Mutating a minibinder against bacterial thioredoxin

This site on bacterial thioredoxin poses a problem of mixed chemistry. Leucines and phenylalanines lie among charged side chains on a helical surface, beside a loop containing proline and polar residues. A binder has to cover the nonpolar groups while leaving the polar ones access to water or a partner.

Target sequence: MAQPFAVTTETFENEVLKSDVPVLVDFWASWCAPCRQVAPVMDEIAAEYDGAVKVAKVDVDAESALAGHFGISSIPTIALFEPGEQPKAVVGALPKEMVESAFELDRFSKK

Starting minibinder, 70 residues: MSPREVLESIRREFARAEKAGDERGMQRATRKLMSLPAKEYNAELWNEILIEAFRGFVRFEKRRKRRRRR

A model of the two together, with the target as the first chain:
Amino acid sequence: MAQPFAVTTETFENEVLKSDVPVLVDFWASWCAPCRQVAPVMDEIAAEYDGAVKVAKVDVDAESALAGHFGISSIPTIALFEPGEQPKAVVGALPKEMVESAFELDRFSKK
Amino acid sequence: MSPREVLESIRREFARAEKAGDERGMQRATRKLMSLPAKEYNAELWNEILIEAFRGFVRFEKRRKRRRRR
């Protein structure tokens, strides 16, 4: 089953910006208690949308400049990067159904 | 302004900020790009500029890290 994978400044272009499929990015940090509530939601989505949507994680403590480039000012922030589309973002720990609704993930191939 | 002219204006804004070493200016230009509905604009050019801006950010970060180590 697909799982969320870590992305850094060095890998972001190839893994996210040049991805053939949409990438859902979880901006998080270890000190962020609500971010821990998001993690199992991201795990579920990665498995459910395997092959259709990838799930990446960015540790904003390790990658603070990357977060700044994209204007991430609070965490957790979940952002969807679609090929040829403007990124969309939501702030806060949301249940799976709200994440799916916010990004209209049902557009993508799942069973 | 036409959709292409808007995108080209943002491209130039980012390039000027990068040349000036202006991190906040680079961030502002990137936010402007990301606020545009890509499907109402030239999506291929929009994506080119997004990648160009990211590469410029990476160049800026590498220069900043080198200065800190000297």
């Amino acid at each position: 089953m697909a799982q969320p994978f870590a992305v850094t400044t060095e890998t972001f272009e190839n893994e996210v910006l040049k991805s053939d499929v949409p990438v859902l990015v979880d901006f998080w940090a270890s000190w962020c208690a609500p971010c821990r509530q998001v993690a199992p939601v991201m795990d579920e989505i990665a498995a459910e949308y395997d092959g259709a949507v990838k799930v990446a994680k960015v540790d904003v403590d390790a990658e603070s400049a990357l977060a700044g480039h994209f204007g991430i000012s609070s965490i957790p922030t979940i952002a969807l990067f679609e090929p040829g589309e403007q990124p969309k973002a939501v702030v806060g720990a949301l249940p799976k159904e709200m994440v799916e609704s916010a990004f209209e993930l049902d557009r993508f191939s799942k069973k | 302004m036409s959709p292409r002219e808007v995108l080209e204006s943002i491209r130039r804004e980012f390039a000027r900020a990068e040349k000036a070493g202006d991190e906040r200016g680079m961030q502002r230009a990137t936010r402007k790009l990301m606020s545009l509905p890509a499907k109402e604009y030239n999506a291929e050019l929009w994506n080119e500029i997004l990648i160009e801006a990211f590469r410029g950010f990476v160049r800026f970060e590498k220069r900043r890290k080198r200065r800190r180590r000297r």

Every structure and outcome here comes from computation, and none from experiment. Each step mutates the best design so far and is compared with it.

Step 1. With F57N introduced in binder helix 3, predicted affinity falls sharply. The phenylalanine lies against target T9, A65, L66 and H69, whereas the asparagine variant cannot be placed reliably on the target. A short, polar amide probably cannot replace the broad face of the ring. F57 stays.

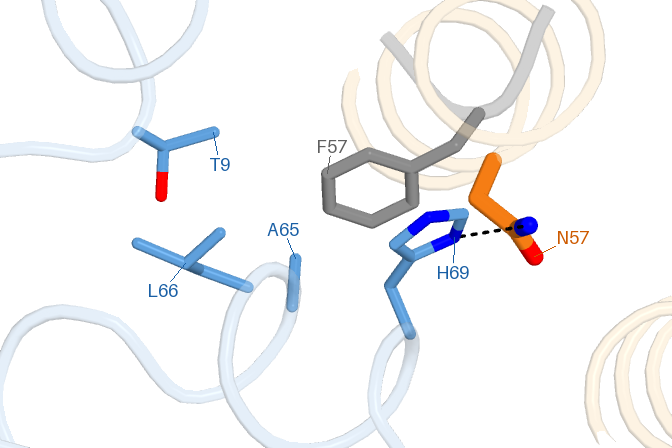
Binder mutation F57N, with the old side chain in gray, the new one in orange, and target T9, A65, L66 and H69 in blue. Each close-up shows one of several predicted models, with close polar atoms joined by dashes; the description keeps to bonds found in a majority of the models.

Step 2. The change is F54Q with R55K, both in helix 3, and the computed verdict is strongly destabilizing for binding. Binder F54 sits among target F12, E13, L17, L66, H69 and F70, while binder R55 forms a salt bridge with target E13. The variant has no dependable bound structure. Putting an amide into a largely nonpolar pocket is a plausible cause, though the lysine may contribute.

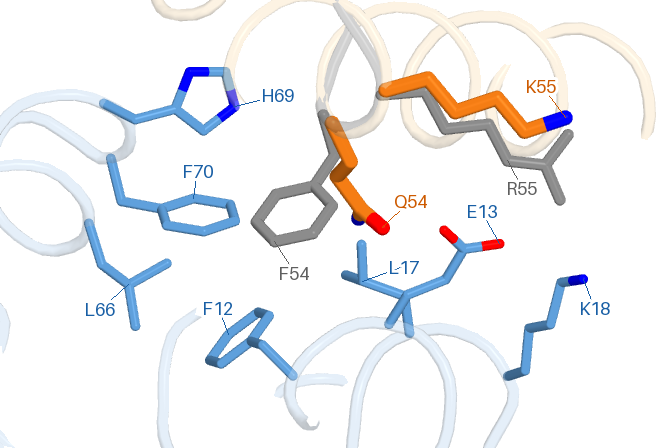
F54Q and R55K laid onto the earlier design's pose, with target F12, E13, L17, K18, L66, H69 and F70.

Step 3. As long as Q27V and R64P are included, the binder is expected to fall far short of the best design so far. Binder Q27, in helix 2, rests against target G68, and binder R64 has no lasting contact. How the variant would sit is uncertain. Valine shortens the reach of position 27 and proline may disrupt helix 3, so either could be responsible.

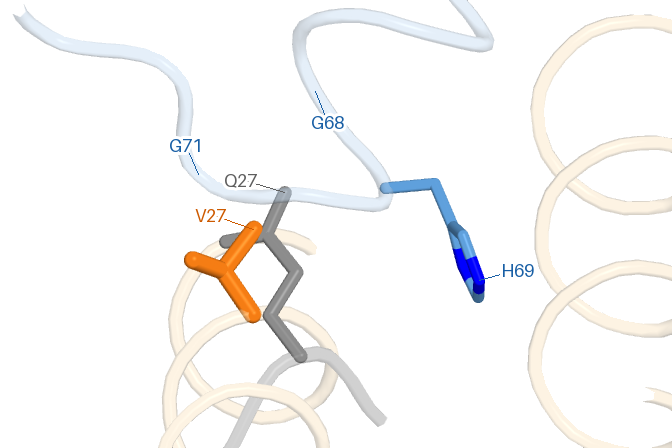
Q27V with target G68, H69 and G71.

Step 4. Set against the best design so far, the N47H variant is predicted to bind tighter. The asparagine in helix 3 only grazes target G84, but the histidine hydrogen-bonds to the backbone of target L17. Binder I51 also gains packing against target E13 and L17. The larger side chain may help seat this stretch of helix. N47H is carried forward.

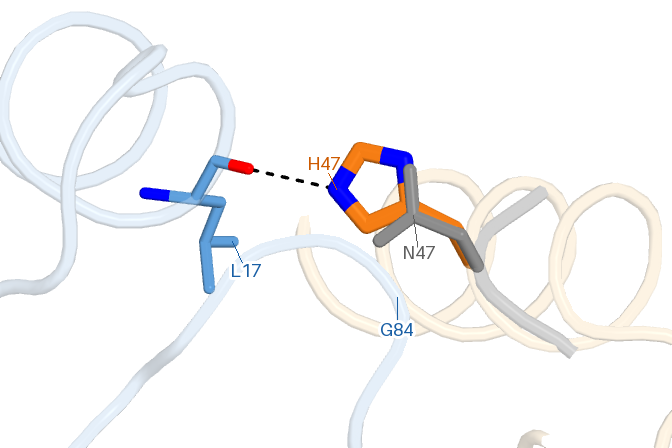
N47H with target L17 and G84.

Step 5. When R31Y and M34Y are introduced in helix 2, the modelled complex is much weaker. Binder position 31 loses its faint contact with target G71. Y34 meets target F70 and P87 as the methionine does, but binder A38 loses contact with target E85. A rigid ring may fit less well than flexible methionine, although the two mutations are not separated.

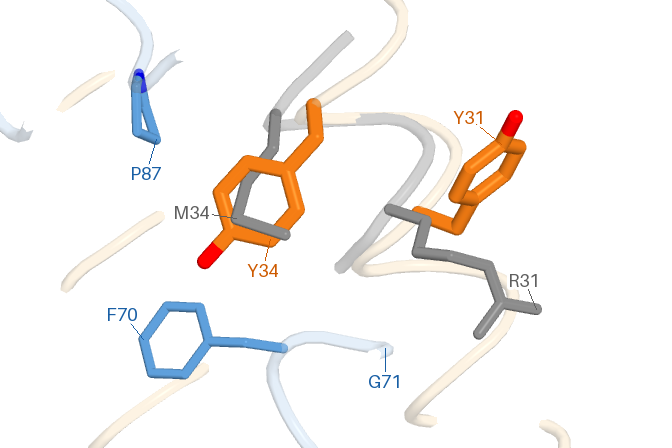
M34Y and R31Y with target F70, G71 and P87.

Step 6. For A53T with F57S, both in helix 3, predicted affinity is lower than that of the best design so far. Binder position 53 only brushes target H69 either way. S57 touches and hydrogen-bonds to that histidine but gives up target T9, A65 and L66. Contacts around target E85 and Q86 rearrange, and binder V58 reaches target T9. The new contacts apparently do not make up for the lost ring.

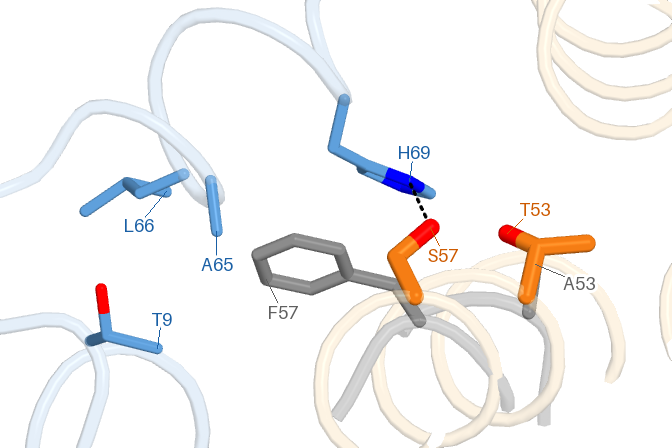
F57S and A53T with target T9, A65, L66 and H69.

Step 7. With M34N introduced, computed affinity drops steeply. Methionine's packing against target F70 and P87 disappears. The backbone of binder N34 hydrogen-bonds to target Q86, while binder A38 loses its own backbone bond to that residue. One polar contact thus replaces another, leaving the loss of nonpolar packing as the likely cost.

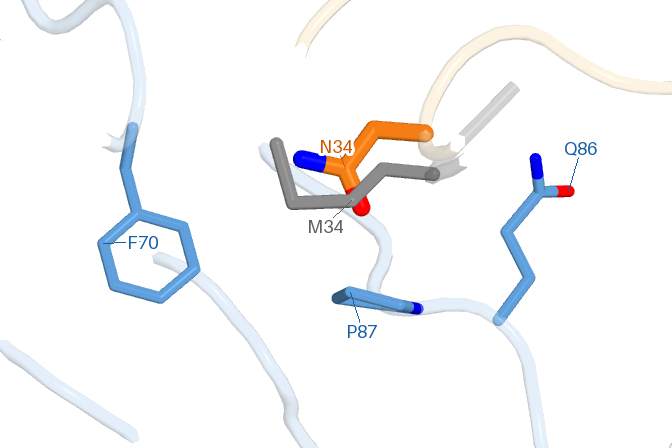
M34N with target F70, Q86 and P87.

Step 8. The change is M34S with A53E, and the predicted effect is destabilizing for binding. Binder S34 still reaches target P87 but no longer target F70. Binder E53, like the alanine, hardly meets target H69. This fits a need for a longer, nonpolar side chain at position 34, though the added charge may also matter.

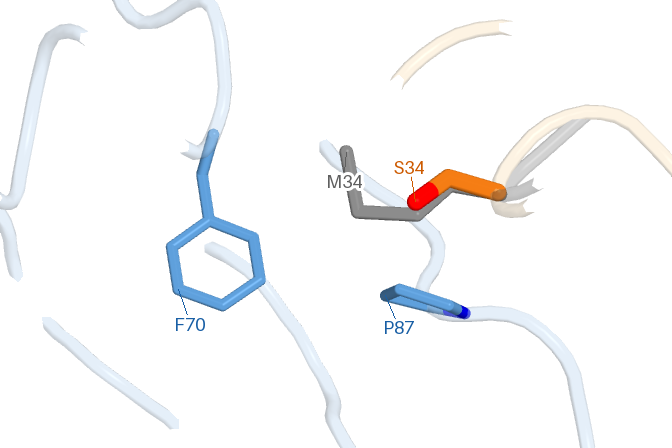
M34S with target F70 and P87.

Step 9. A binder carrying F54L and R55G is expected to underperform the best design so far by a wide margin. No reliable bound arrangement emerges. Leucine is nonpolar but offers less surface to the pocket around target F12, L17 and F70. Glycine removes the charge that pairs with target E13 and may loosen the helix. Both could contribute.

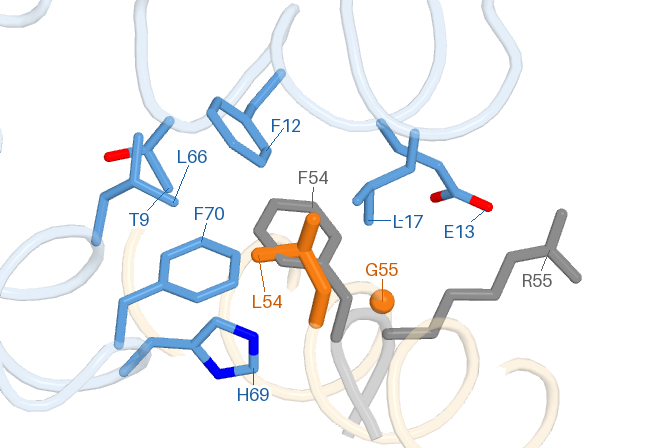
F54L and R55G with target T9, F12, E13, L17, L66, H69 and F70.

Step 10. Compared with the best design so far, the variant with W46Y and A53G in helix 3 is predicted to bind tighter. Binder Y46 keeps tryptophan's contacts with target Q86 and P87 but drops target E85, and binder G53 remains marginal to target H69. Elsewhere, binder T30 gains a hydrogen bond to target H69 and packing with target F70, and the binder L36 backbone bonds to target Q86. Binder A38 and I51 lose target E85 and E13, respectively. Smaller residues may let helix 2 settle more favorably. Both mutations are carried forward.

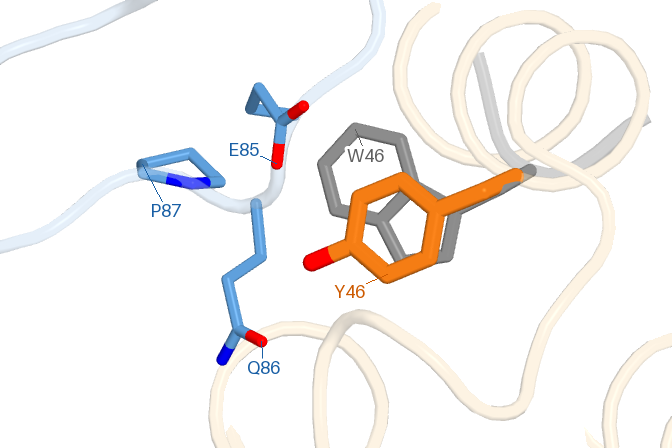
W46Y with target E85, Q86 and P87.

Step 11. When T30I is introduced in helix 2, the modelled complex is about as tight as before. Isoleucine keeps the packing against target H69 and F70 but has no hydroxyl to bond with the histidine. Either that bond is worth little or extra nonpolar surface offsets it. T30 stays.

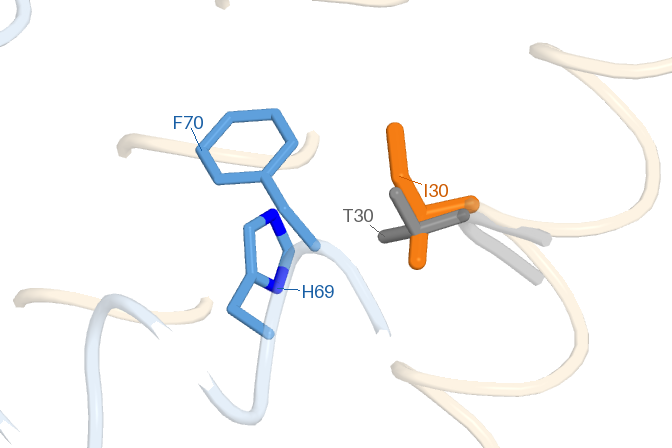
T30I with target H69 and F70.

Step 12. For E23D in helix 2 with L50F in helix 3, computed affinity is far lower. Binder position 23 loses a glancing contact with target A65. Binder L50 lies against target L17 and P87, and phenylalanine adds target F70 and F81 to these. The added contacts do not explain the decline, though the ring may crowd a space suited to leucine.

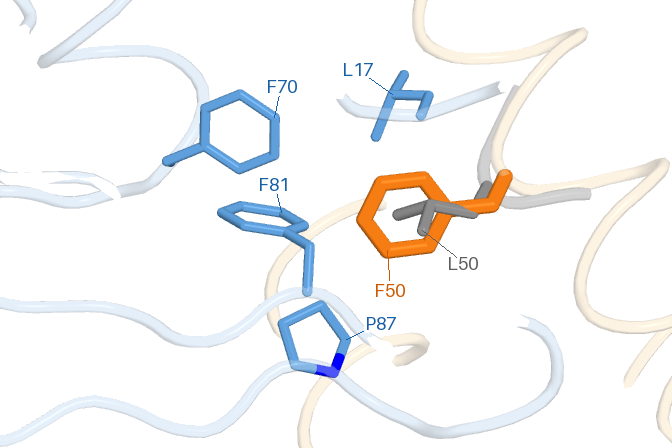
L50F with target L17, F70, F81 and P87.

Step 13. With Q27M and F57V introduced, predicted affinity falls a long way. Binder Q27 hydrogen-bonds to the backbone of target G68, which methionine scarcely reaches. Binder V57 keeps target A65 and H69 but loses target T9 and L66. Binder F14, I51 and F54 pick up target H69, E13 and T9, respectively, apparently without offsetting the lost bond and ring.

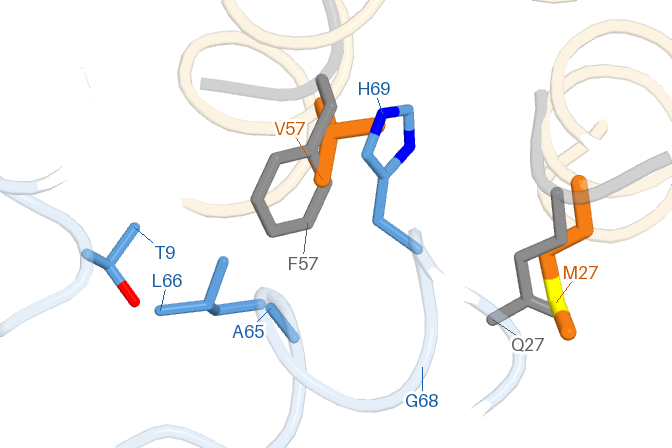
F57V and Q27M with target T9, A65, L66, G68 and H69.

Step 14. The change is Q27S with L50Y, and the computed verdict is heavily destabilizing for binding. Serine keeps a polar link, hydrogen-bonding to the target backbone at G68 and H69, and its packing moves to the histidine. Binder Y50 adds target F70 and F81 to leucine's contacts, as phenylalanine does in step 12. The repetition casts suspicion on a ring at position 50, although neither step isolates it.

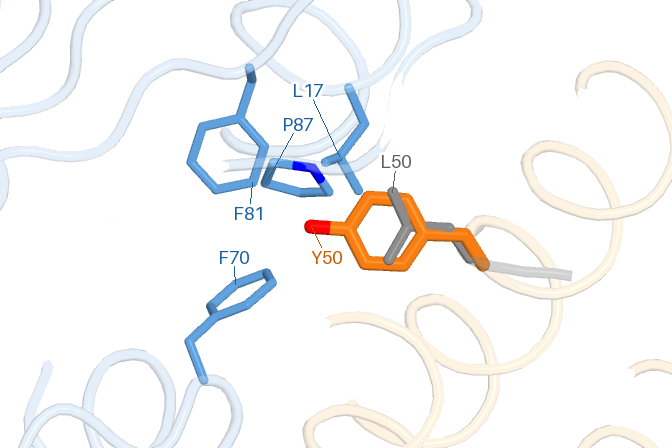
L50Y with target L17, F70, F81 and P87.

Step 15. As long as Y46F is included, the binder is expected to track the best design so far closely. Both rings lie against target Q86 and P87, although binder L50 loses contact with that proline in the variant. The tyrosine hydroxyl seems to add little. Y46 is retained.

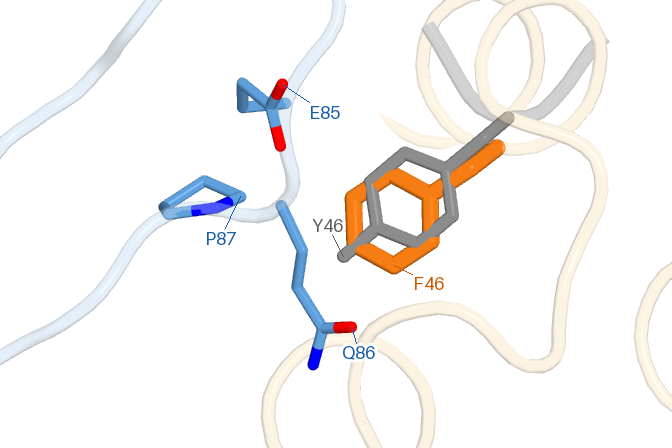
Y46F with target E85, Q86 and P87.

Step 16. Against the best design so far, the variant with V58A and E61G in helix 3 is predicted to bind much more weakly. Binder position 58 loses its light touch on target T9, and position 61 its packing with target A65. Binder F54 also loses target H69, while binder I51 regains target E13. Such a large effect from peripheral positions may mean that glycine loosens the helix supporting the central contacts.

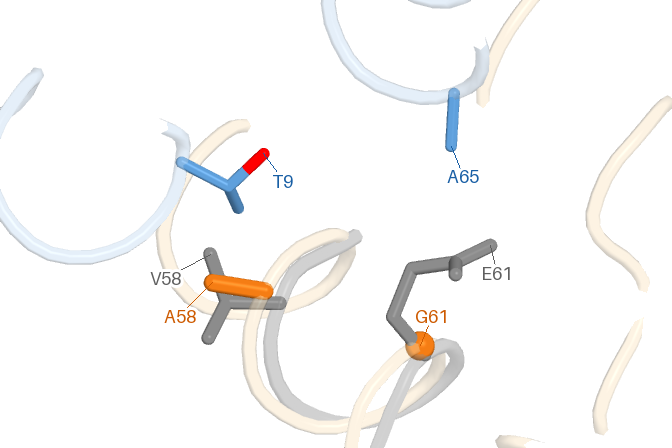
E61G and V58A with target T9 and A65.

Step 17. When E61R is introduced, the computed strength of the complex is essentially unchanged. Arginine rests against target A65 just as glutamate does. Tolerance of a reversed charge suggests that a long, helix-friendly side chain is what counts here. E61 stays.

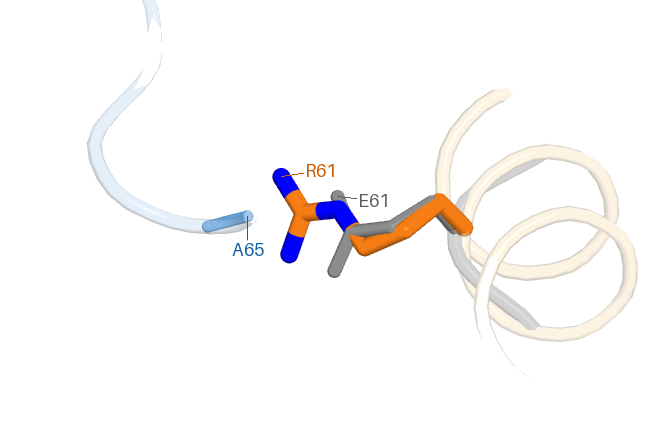
E61R with target A65.

Step 18. For L50F with F54M, predicted affinity is far below that of the best design so far. Binder F50 again adds target F70 and F81. Binder M54 keeps target F12, L17, L66 and F70 but loses E13 and H69, and binder I51 picks up target E13. A ring placed one helical turn earlier does not seem to substitute for the ring at 54.

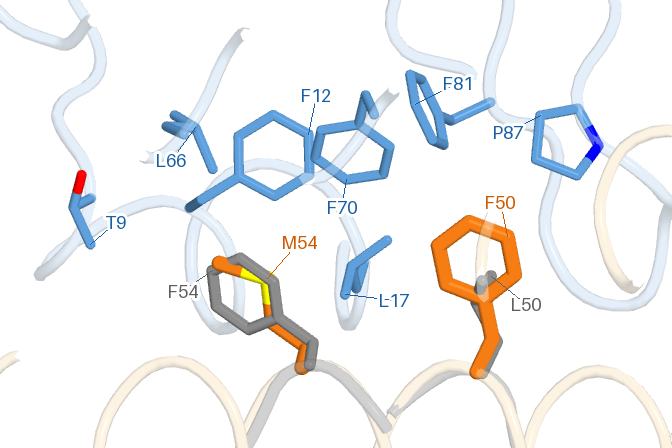
F54M and L50F with target T9, F12, L17, L66, F70, F81 and P87.

Step 19. With H47E and R64M introduced in helix 3, predicted affinity rises. Binder E47 gives up the hydrogen bond to the backbone of target L17 and only skims target L17, P83 and G84. Binder M64 loses arginine's faint contact with target A65, while binder I51 gains packing with target E13. These contacts do not readily explain the improvement, but they suggest that the histidine's bond is dispensable. Both mutations are kept.

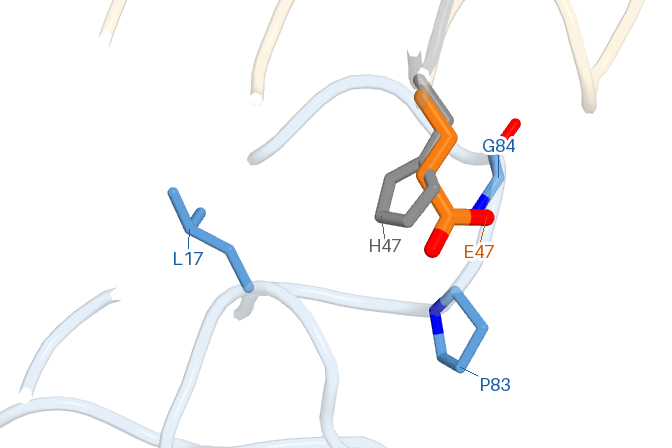
H47E with target L17, P83 and G84.

The design from step 19 is the best overall. It differs from the start by W46Y, N47E, A53G and R64M, has a confidently modelled interface, and is predicted to bind far better.

Final sequence: MSPREVLESIRREFARAEKAGDERGMQRATRKLMSLPAKEYNAELYEEILIEGFRGFVRFEKRMKRRRRR

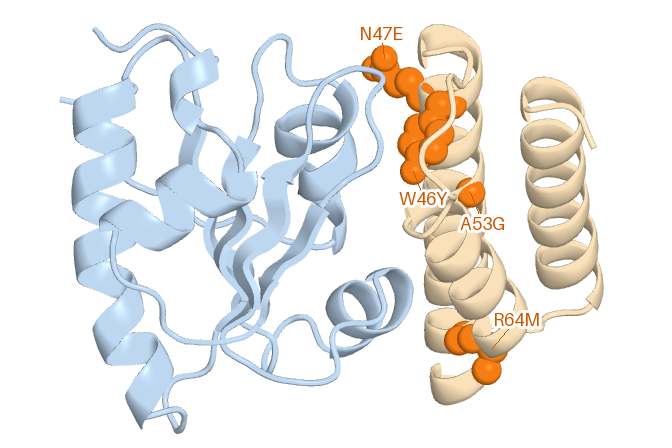
The final complex, with the target in pale blue, the binder in pale orange, and the side chains that differ from the start as orange spheres.

The predictions favor an interface built on two phenylalanines in binder helix 3. F54 fills the pocket formed by target F12, E13, L17, L66, H69 and F70, and F57 covers target T9, A65, L66 and H69. Around them, aliphatic side chains suit the site, with binder L50 and I51 against target L17 and binder M34 against target P87. At binder position 46, tyrosine and phenylalanine serve about equally against target Q86 and P87.

Polar contacts border this core. Binder Q27 bonds to the backbone of target G68, and binder R55 and K65 form salt bridges with target E13 and E10, though none of these is tested alone. Binder position 30 accepts threonine or isoleucine, and position 61 a long side chain of either charge. The predicted gains come from mutations around the core, at binder positions 46, 47, 53 and 64, with only N47H isolated.

The predictions argue against smaller or polar replacements for binder F54 and F57, and against short polar residues at 34. On the weaker evidence of paired mutations, they also disfavor rings at 50, glycine at 55 or 61, and proline at 64, although glycine is accommodated at 53.